# An antibody Fv on the helices of FliJ

Let us begin with the surface our binder covers, a helical stretch of the bacterial flagellar protein FliJ. The antibody's VH domain lies against a leucine-rich patch with polar edges, while its VL domain faces a cluster of glutamates.

Here is the target: MKRFQFKLQKLLDLREAKEKEIKNELMKVLSEQNRERNFQHELNEKIAEYEGKLSEMQKKGVFNPAEAMAILRFADVSRNAIVASEKRVQALEPEVQRIRERLVVASREKKVVEKLKERKLDEYNYELNREISKENDDMNQKIYHKKIM

And here is the starting Fv: VH: EVQLLESGGGLVQPGGSLRLSCAASGFTFSSYDMSWVRQAPGKGLEWVSSIDKYGFLTYYADSVKGRFTISRDNSKNTLYLQMNSLRAEDTAVYYCARIDTSYPYGYASMDVWGQGTTVTVSS VL: QAVLTQPASLSASPGASASLTCTLRSGIKVSFKTIYWYQQKPGSPPQYLLRYSSDSDKQQGSGVPSRFSGSKDASANAGILLISGLQSEDEADYYCMIKSGNDYVFGGGTKLTVL

Computed backbone of the complex, before any changes:
């Protein structure tokens, strides 16, 4: 009995490659959003450091108005940079959704061929099991006849 | 009620493989990043892996990189951890945890945890 | 060299306060880090308590009593979990955590005993 062969394997391979290509496109855009979000997080932690420095200046009584104003300006500028970063993340969202729509289509087209292969493999396995059972029955009949004789 | 339920733990030989599952309910699973955290007997917590809400960005602790694969199926509200080339030091209770993202997108708090599933790797 | 170091155990009396420390290794300044805290009672999974970055940037976990609070000690390079008005149910293991890039790092945990 021949090994299992799927006649549409090349079509399945092409659809798998297309799906993978689209997944890679999506991953690139999501990675850019993640880099922006990491920037936001790290910059927010730096604001907390500078606000801590201002608090220490007030407690120790060595308050310098010029340095305090520089810290407050840094915090204000940095919060605006976080807002700008979030706008860049949101500007990528329509592209994320467009790629996701393409991925749904590509995955569906691949799934159709995948399901056909599964059915063909099930048919092959049914035929293989029938052949094995037939050979075992033939062997058992030969053994049985030999013992009777 | 917000719940996470792990399954798939068991006894396995070194070099073996095991697949953990985490079933989510009571919240919109596809809106959250997810993670696996493990705890060896009598030891502390160790982060293992995390995955973004879409299932595309994956991250691993150095101790499991190349051997473990995190994945998710948002249509089934399920998180997975495929563990290959298992070692004795992988013996632990494995928890799945939901990562709560906060604005600005500094997602880190693990605000919902499952009950855990035990993996034992021994000869 | 561990990234986060916590004392293995701590004891305190009911009604008193406990101050649990989470010391960051040399090269990581606590002033730059948000510290996350988790409680784990025997036989149970961890539960999120709170996070602390600064007095203006902190979050209490859902249902966590206000007697749990976070702070930082910059001179010790440590995050601090303060539990005031200690109750017997506060007896548990406590873990700190930080996010480093896309990685999560836990401390070794502190077993708090309420005597």
């Amino acid at each position: 009995m021949k090994r299992f062969q799927f006649k549409l394997q090349k079509l399945l391979d092409l659809r798998e490659a297309k799906e993978k290509e689209i997944k890679n496109e999506l991953m690139k855009v999501l990675s850019e959003q993640n880099r922006e979000r990491n920037f936001q997080h790290e910059l927010n932690e730096k604001i907390a450091e500078y606000e801590g420095k201002l608090s220490e200046m007030q407690k120790k009584g060595v308050f310098n108005p010029a340095e305090a104003m520089a810290i407050l300006r840094f915090a204000d500028v940095s919060r605006n940079a976080i807002v700008a970063s979030e706008k860049r993340v949101q500007a990528l969202e329509p592209e994320v959704q467009r790629i996701r729509e393409r991925l749904v289509v590509a995955s569906r087209e691949k799934k159709v061929v995948e399901k056909l292969k599964e059915r063909k493999l099930d048919e092959y396995n049914y035929e293989l099991n029938r052949e094995i059972s037939k050979e075992n029955d033939d062997m058992n009949q030969k053994i049985y006849h030999k013992k009777i004789m | 009620e917000v719940q996470l339920l792990e399954s798939g733990g068991g006894l396995v030989q070194p070099g073996g493989s095991l697949r953990l599952s985490c079933a989510a309910s009571g919240f919109t699973f596809s809106s959250y990043d997810m993670s696996w955290v493990r705890q060896a007997p009598g030891k502390g917590l160790e982060w293992v892996s995390s995955i973004d809400k879409y299932g595309f960005l994956t991250y691993y602790a150095d101790s499991v990189k190349g051997r473990f694969t995190i994945s998710r199926d948002n249509s089934k509200n399920t998180l997975y951890l495929q563990m290959n080339s298992l070692r004795a030091e992988d013996t632990a209770v494995y928890y799945c945890a939901r990562i709560d993202t906060s604005y600005p997108y500094g997602y880190a708090s693990m605000d919902v945890w499952g009950q855990g599933t035990t993996v034992t790797v021994s000869s | 060299q561990a990234v986060l170091t916590q004392p293995a155990s701590l004891s305190a009396s009911p009604g008193a306060s406990a101050s649990l420390t989470c010391t960051l290794r040399s090269g990581i300044k606590v002033s730059f880090k948000t510290i996350y805290w988790y409680q784990q009672k025997p036989g149970s999974p961890p539960q999120y308590l709170l996070r602390y970055s600064s007095d203006s940037d902190k979050q209490q976990g859902s249902g966590v009593p206000s007697r749990f609070s976070g702070s930082k000690d910059a001179s010790a390079n440590a995050g601090i979990l303060l539990i005031s008005g200690l109750q017997s149910e506060d007896e548990a293991d406590y873990y700190c955590m930080i996010k480093s890039g896309n990685d999560y790092v836990f401390g070794g945990g502190t077993k708090l005993t309420v005597l």

Every structure and binding effect we discuss, however believable, is computed rather than measured. Each candidate is compared with the reference, meaning the best design so far. Numbering runs sequentially along each chain; binder residues carry VH or VL, and the others belong to FliJ.

## VL F to G at position 32

This replacement is predicted to strengthen binding greatly. In CDR-L1, VL F32 rests against K46 and E49, whereas glycine only grazes E45, A48 and E49. A hydrogen bond from VL D57 to N44 also disappears. Why might less contact help? Perhaps the ring fits this charged surface poorly, or glycine lets the loop settle more comfortably. This candidate becomes our reference.

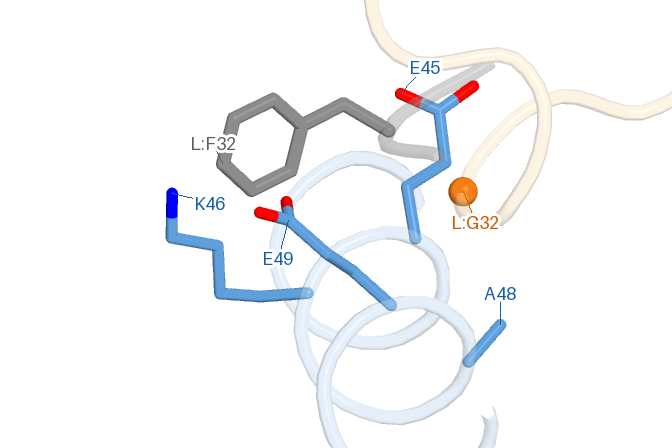
VL F to G at position 32 beside E45, K46, A48 and E49, with the old side chain gray, the new one orange and target residues blue. The close-ups each come from a single predicted structure, whose polar contacts are dashed; a bond that most other predictions lack is treated as absent in the text.

## VL S to I at position 31

Isoleucine here is predicted to be tolerated, leaving binding about the same. The serine skims A48 and E49, and the larger side chain leans on E49. A hydrocarbon presumably has little to offer a glutamate, and we keep the serine.

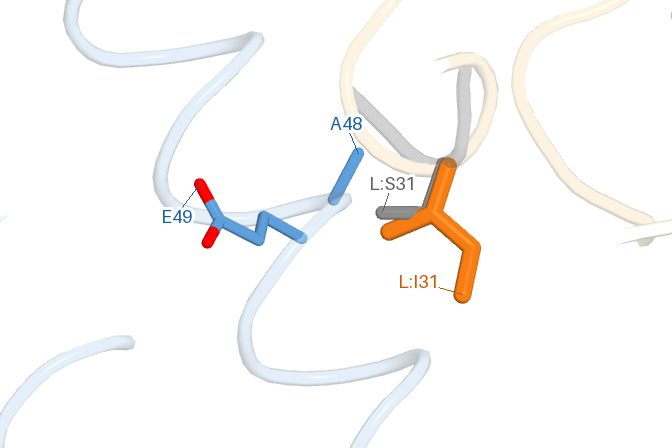
VL S to I at position 31, near A48 and E49.

## VH Y to F at position 54 and P to G at position 104; VL G to F at position 32

Predicted binding is much weaker. In the reference, VH Y54 lies against L30 and R100, and VH P104 against I82. The candidate cannot be placed reliably, so we have no new contacts to read. The restored VL phenylalanine is a suspect, though the three effects cannot be separated. The reference stands.

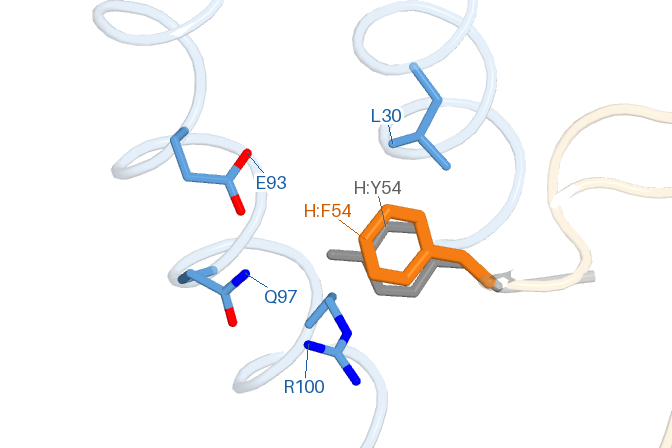
VH Y to F at position 54, overlaid on the reference pose near L30, E93, Q97 and R100.

## VH Y to S at position 59; VL S to Y at position 31 and K to E at position 33

Together, these replacements are predicted to be very damaging, and no dependable pose emerges. Beforehand, VH Y59 hydrogen-bonds to N34, VL S31 brushes A48 and E49, and VL K33 forms a salt bridge with E45. Serine may be too short to reach N34, and glutamate would be expected to repel E45. We carry none forward.

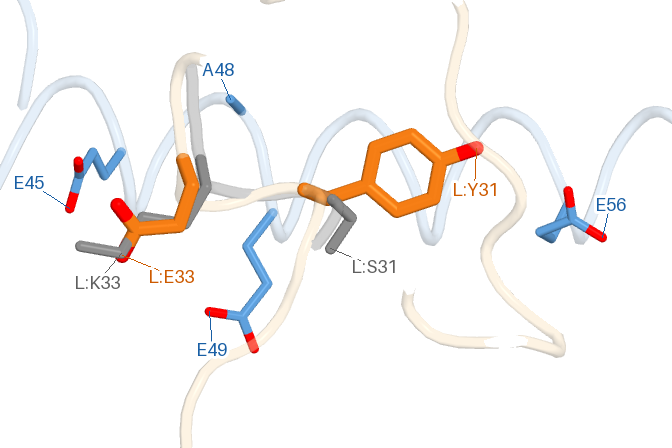
VL S to Y at position 31 and K to E at position 33, overlaid on the reference pose near E45, A48, E49 and E56.

## VH F to I at position 56 and Y to F at position 103

This pair is predicted to be advantageous. In CDR-H2, VH I56 keeps the phenylalanine's contacts with L26 and L30, trading K23 and L103 for M27. A branched aliphatic side chain plausibly nests well among leucines and methionine. In CDR-H3, VH F103 still meets R37 without the hydroxyl. Either could be responsible, and both enter the reference.

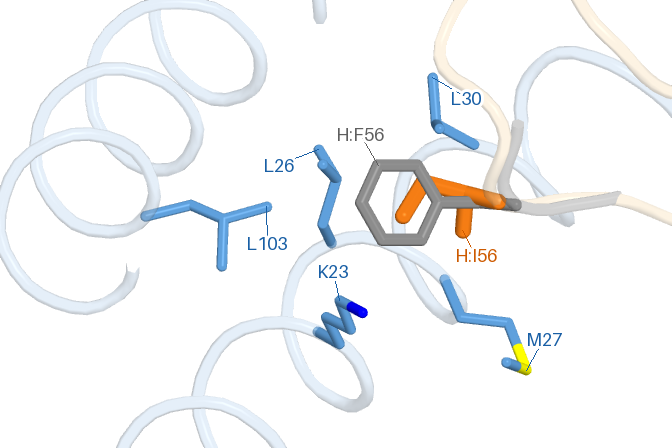
VH F to I at position 56, among K23, L26, M27, L30 and L103.

## VH Y to D at position 54, L to Y at position 57 and F to Q at position 103

These three are predicted to weaken binding sharply. In the reference, VH Y54 covers L30, V96 and R100 and hydrogen-bonds to Q97; VH L57 touches the target's L30, S31 and N34; and VH F103 meets R37. The candidate's pose is uncertain, but exchanging two rings for polar groups probably sacrifices packing, and the new tyrosine may crowd the helix. We set it aside.

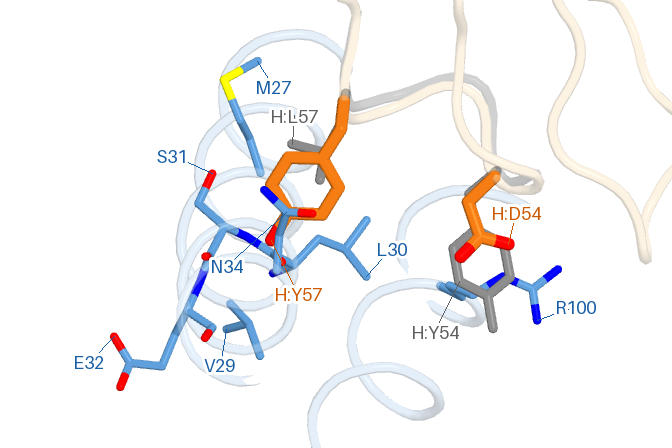
VH L to Y at position 57 and Y to D at position 54, overlaid on the reference pose near target L30, S31, N34 and R100.

## VH Y to P at position 59; VL S to R at position 31 and K to L at position 99

Here predicted binding is far weaker. VH P59 cannot supply the hydrogen bond to N34. VL R31 reaches beyond E49 to form a salt bridge with E56, but also approaches the like charge of K53. VL L99 retains only H41 from the lysine's faint contacts with N38, H41 and E45. Elsewhere, packing against target S31 and I82 is lost. The new salt bridge apparently cannot offset all this, so our reference is unchanged.

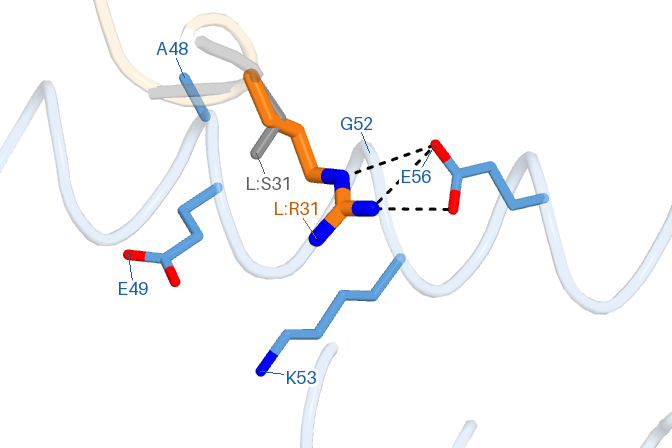
VL S to R at position 31, alongside E49, G52, K53 and E56.

## VH P to G at position 104 and S to Y at position 109; VL S to V at position 53

Predicted binding is stronger, although the new residues make little contact. VH G104 gives up the proline's packing on I82 and just brushes R37. VH Y109, like the serine, has no stable partner, and VL V53 gains only a light touch on A48.

Now consider the neighbours. VH Y105 gains packing on Q40 and a backbone-to-backbone hydrogen bond with H41, and VH Y107 settles against H41. In exchange, VH F103 leaves R37 and some contacts with N44 go. Glycine may let CDR-H3 reseat itself, but no candidate tests it alone. All three join the reference.

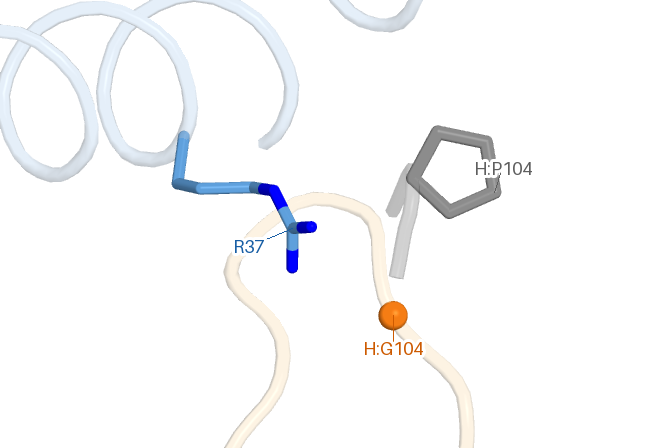
VH P to G at position 104 near R37, with the previous binder laid onto the new pose.

## VH L to Q at position 57; VL S to N at position 31 and K to T at position 99

This combination is predicted to be severely damaging and yields no trustworthy pose. In the reference, VH L57 sits on target L30 and S31, VL S31 meets E49, and VL K99 grazes N38 and H41. Glutamine may be too polar for the leucine patch, though the VL replacements could also contribute. We keep none.

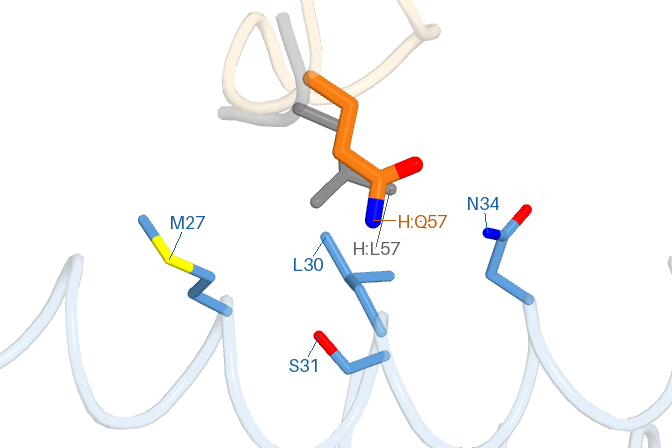
VH L to Q at position 57, beside target M27, L30, S31 and N34.

## VH G to I at position 106; VL K to S at position 29

The two replacements are predicted to weaken binding. VH G106 lightly touches R37 and H41, whereas isoleucine presses on N44, and VH Y105 loses Q40, I82 and its backbone bond to H41. Meanwhile, VL S29 cannot reproduce the lysine's salt bridge with E49. Both a disturbed loop and a lost charge pair may matter. The reference stays.

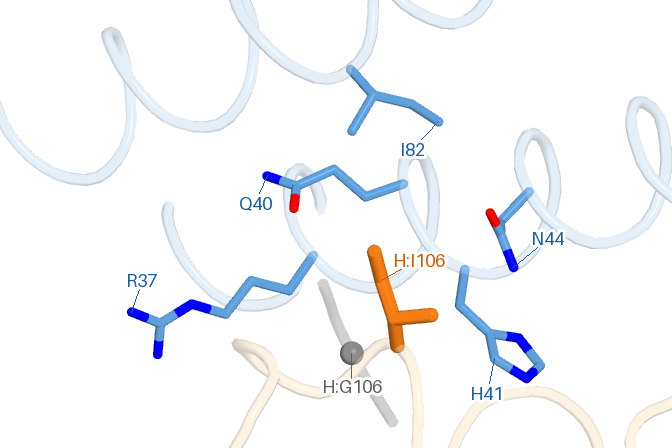
VH G to I at position 106, with R37, Q40, H41, N44 and I82.

## VL G to F at position 32 and K to R at position 33

For this candidate, predicted binding is much weaker. The pose shifts, and neither new residue holds a steady contact. The salt bridge from VL K33 to E45 is gone, even though arginine keeps the charge, and VH Y105 loses its hold on Q40 and H41. Extra bulk in CDR-L1 seems to unsettle the wider interface, so we retain the reference.

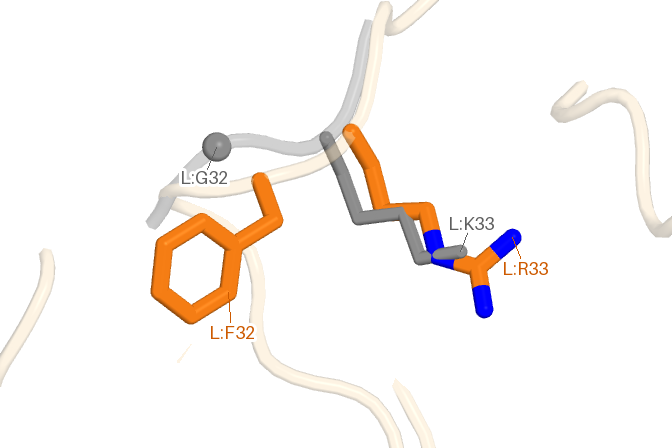
VL G to F at position 32 and K to R at position 33, with the previous binder laid onto the new pose and no target residue near enough to draw.

## VL G to F at position 32

On its own, this replacement is predicted to be damaging. The ring contacts K46, E49 and Y50, where glycine only skims the helix. VH Y105 trades Q40 for N44, and its backbone-to-backbone bond with H41 gives way to a different hydrogen bond to that residue. The loss is smaller than in the preceding candidate, suggesting that arginine adds to the harm there. Glycine stays.

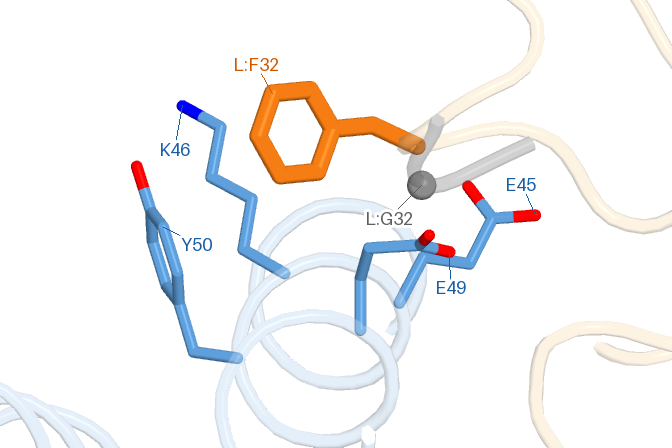
VL G to F at position 32 near E45, K46, E49 and Y50, with the previous binder laid onto the new pose.

## VH G to A at position 106; VL K to R at position 29 and S to D at position 31

We see weaker predicted binding. VL R29 touches E49 without the lysine's salt bridge, and VL D31 puts a negative charge against that same glutamate. VH A106 only brushes H41, and VH Y105 loses the same contacts as with isoleucine next door. That repetition hints that the loop needs glycine, although neither candidate isolates it. The reference is kept.

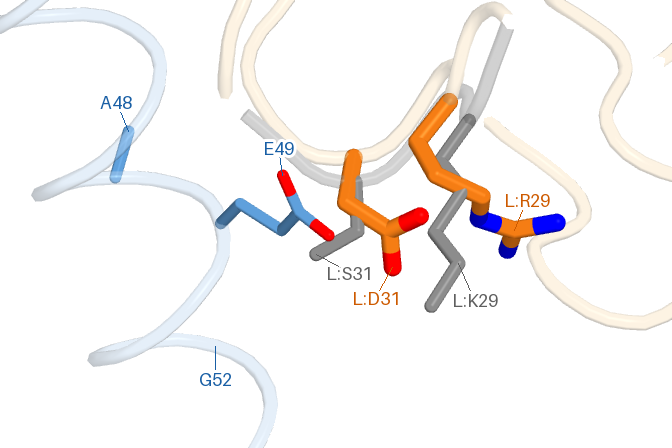
VL S to D at position 31 and K to R at position 29, near A48, E49 and G52.

## VL G to Y at position 32 and K to R at position 33

This pairing is predicted to weaken binding greatly. VL Y32 spreads over E45, K46, E49 and Y50, while VL R33 hardly reaches E45 and lacks the lysine's salt bridge. Added aromatic contact seems a poor exchange for that charge pair, and we adopt neither replacement.

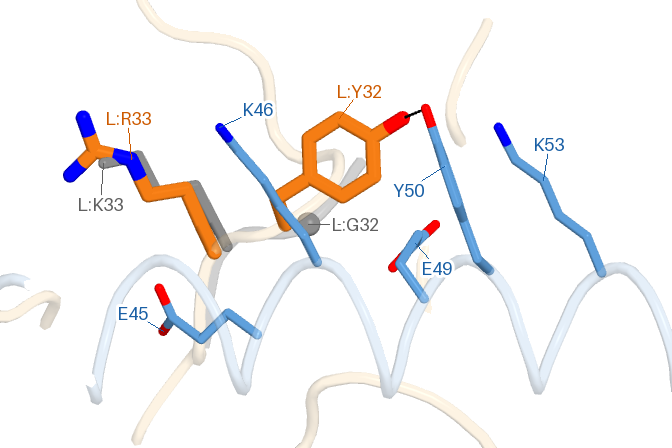
VL G to Y at position 32 and K to R at position 33, beside E45, K46, E49 and Y50.

## What FliJ asks of a binder

The best design overall carries VH I56, F103, G104 and Y109, with VL G32 and V53. Its predicted binding is far stronger than the starting design's, and its interface is modelled with confidence.

Here is its sequence: VH: EVQLLESGGGLVQPGGSLRLSCAASGFTFSSYDMSWVRQAPGKGLEWVSSIDKYGILTYYADSVKGRFTISRDNSKNTLYLQMNSLRAEDTAVYYCARIDTSFGYGYAYMDVWGQGTTVTVSS VL: QAVLTQPASLSASPGASASLTCTLRSGIKVSGKTIYWYQQKPGSPPQYLLRYVSDSDKQQGSGVPSRFSGSKDASANAGILLISGLQSEDEADYYCMIKSGNDYVFGGGTKLTVL

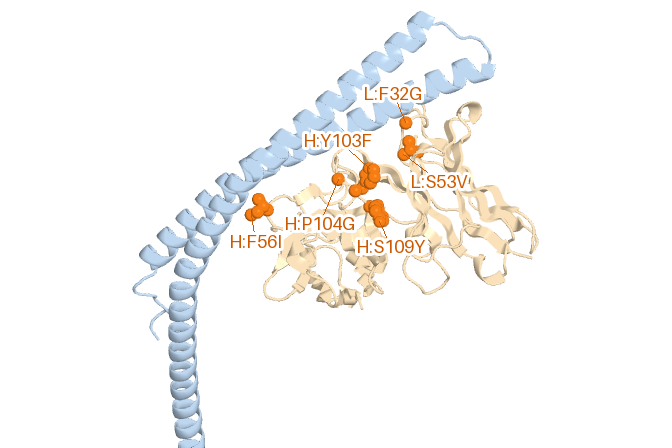
The final complex, with FliJ pale blue, the binder pale orange and side chains that differ from the start as orange spheres.

On the patch around L26, M27 and L30, the predictions favor hydrophobic side chains, here VH I56 and VH L57. At its polar edges they favor tyrosines, with VH Y54 bonding to Q97 and VH Y59 to N34. VL N102 adds hydrogen bonds to N34 and N38.

Around Q40, H41 and N44, they favor the aromatic VH Y105 and VH Y107, with glycines at VH positions 104 and 106 that may let the backbone approach H41. At the acidic end they favor lysines, VL K29 for E49 and VL K33 for E45, along with glycine at VL position 32. VL position 31 accepts serine or isoleucine.

The predictions disfavor a ring at VL position 32 and arginine or glutamate at VL position 33. More tentatively, since those replacements come in groups, they also disfavor small polar groups on the leucine patch, shortening VH Y59, and added bulk at VH position 106.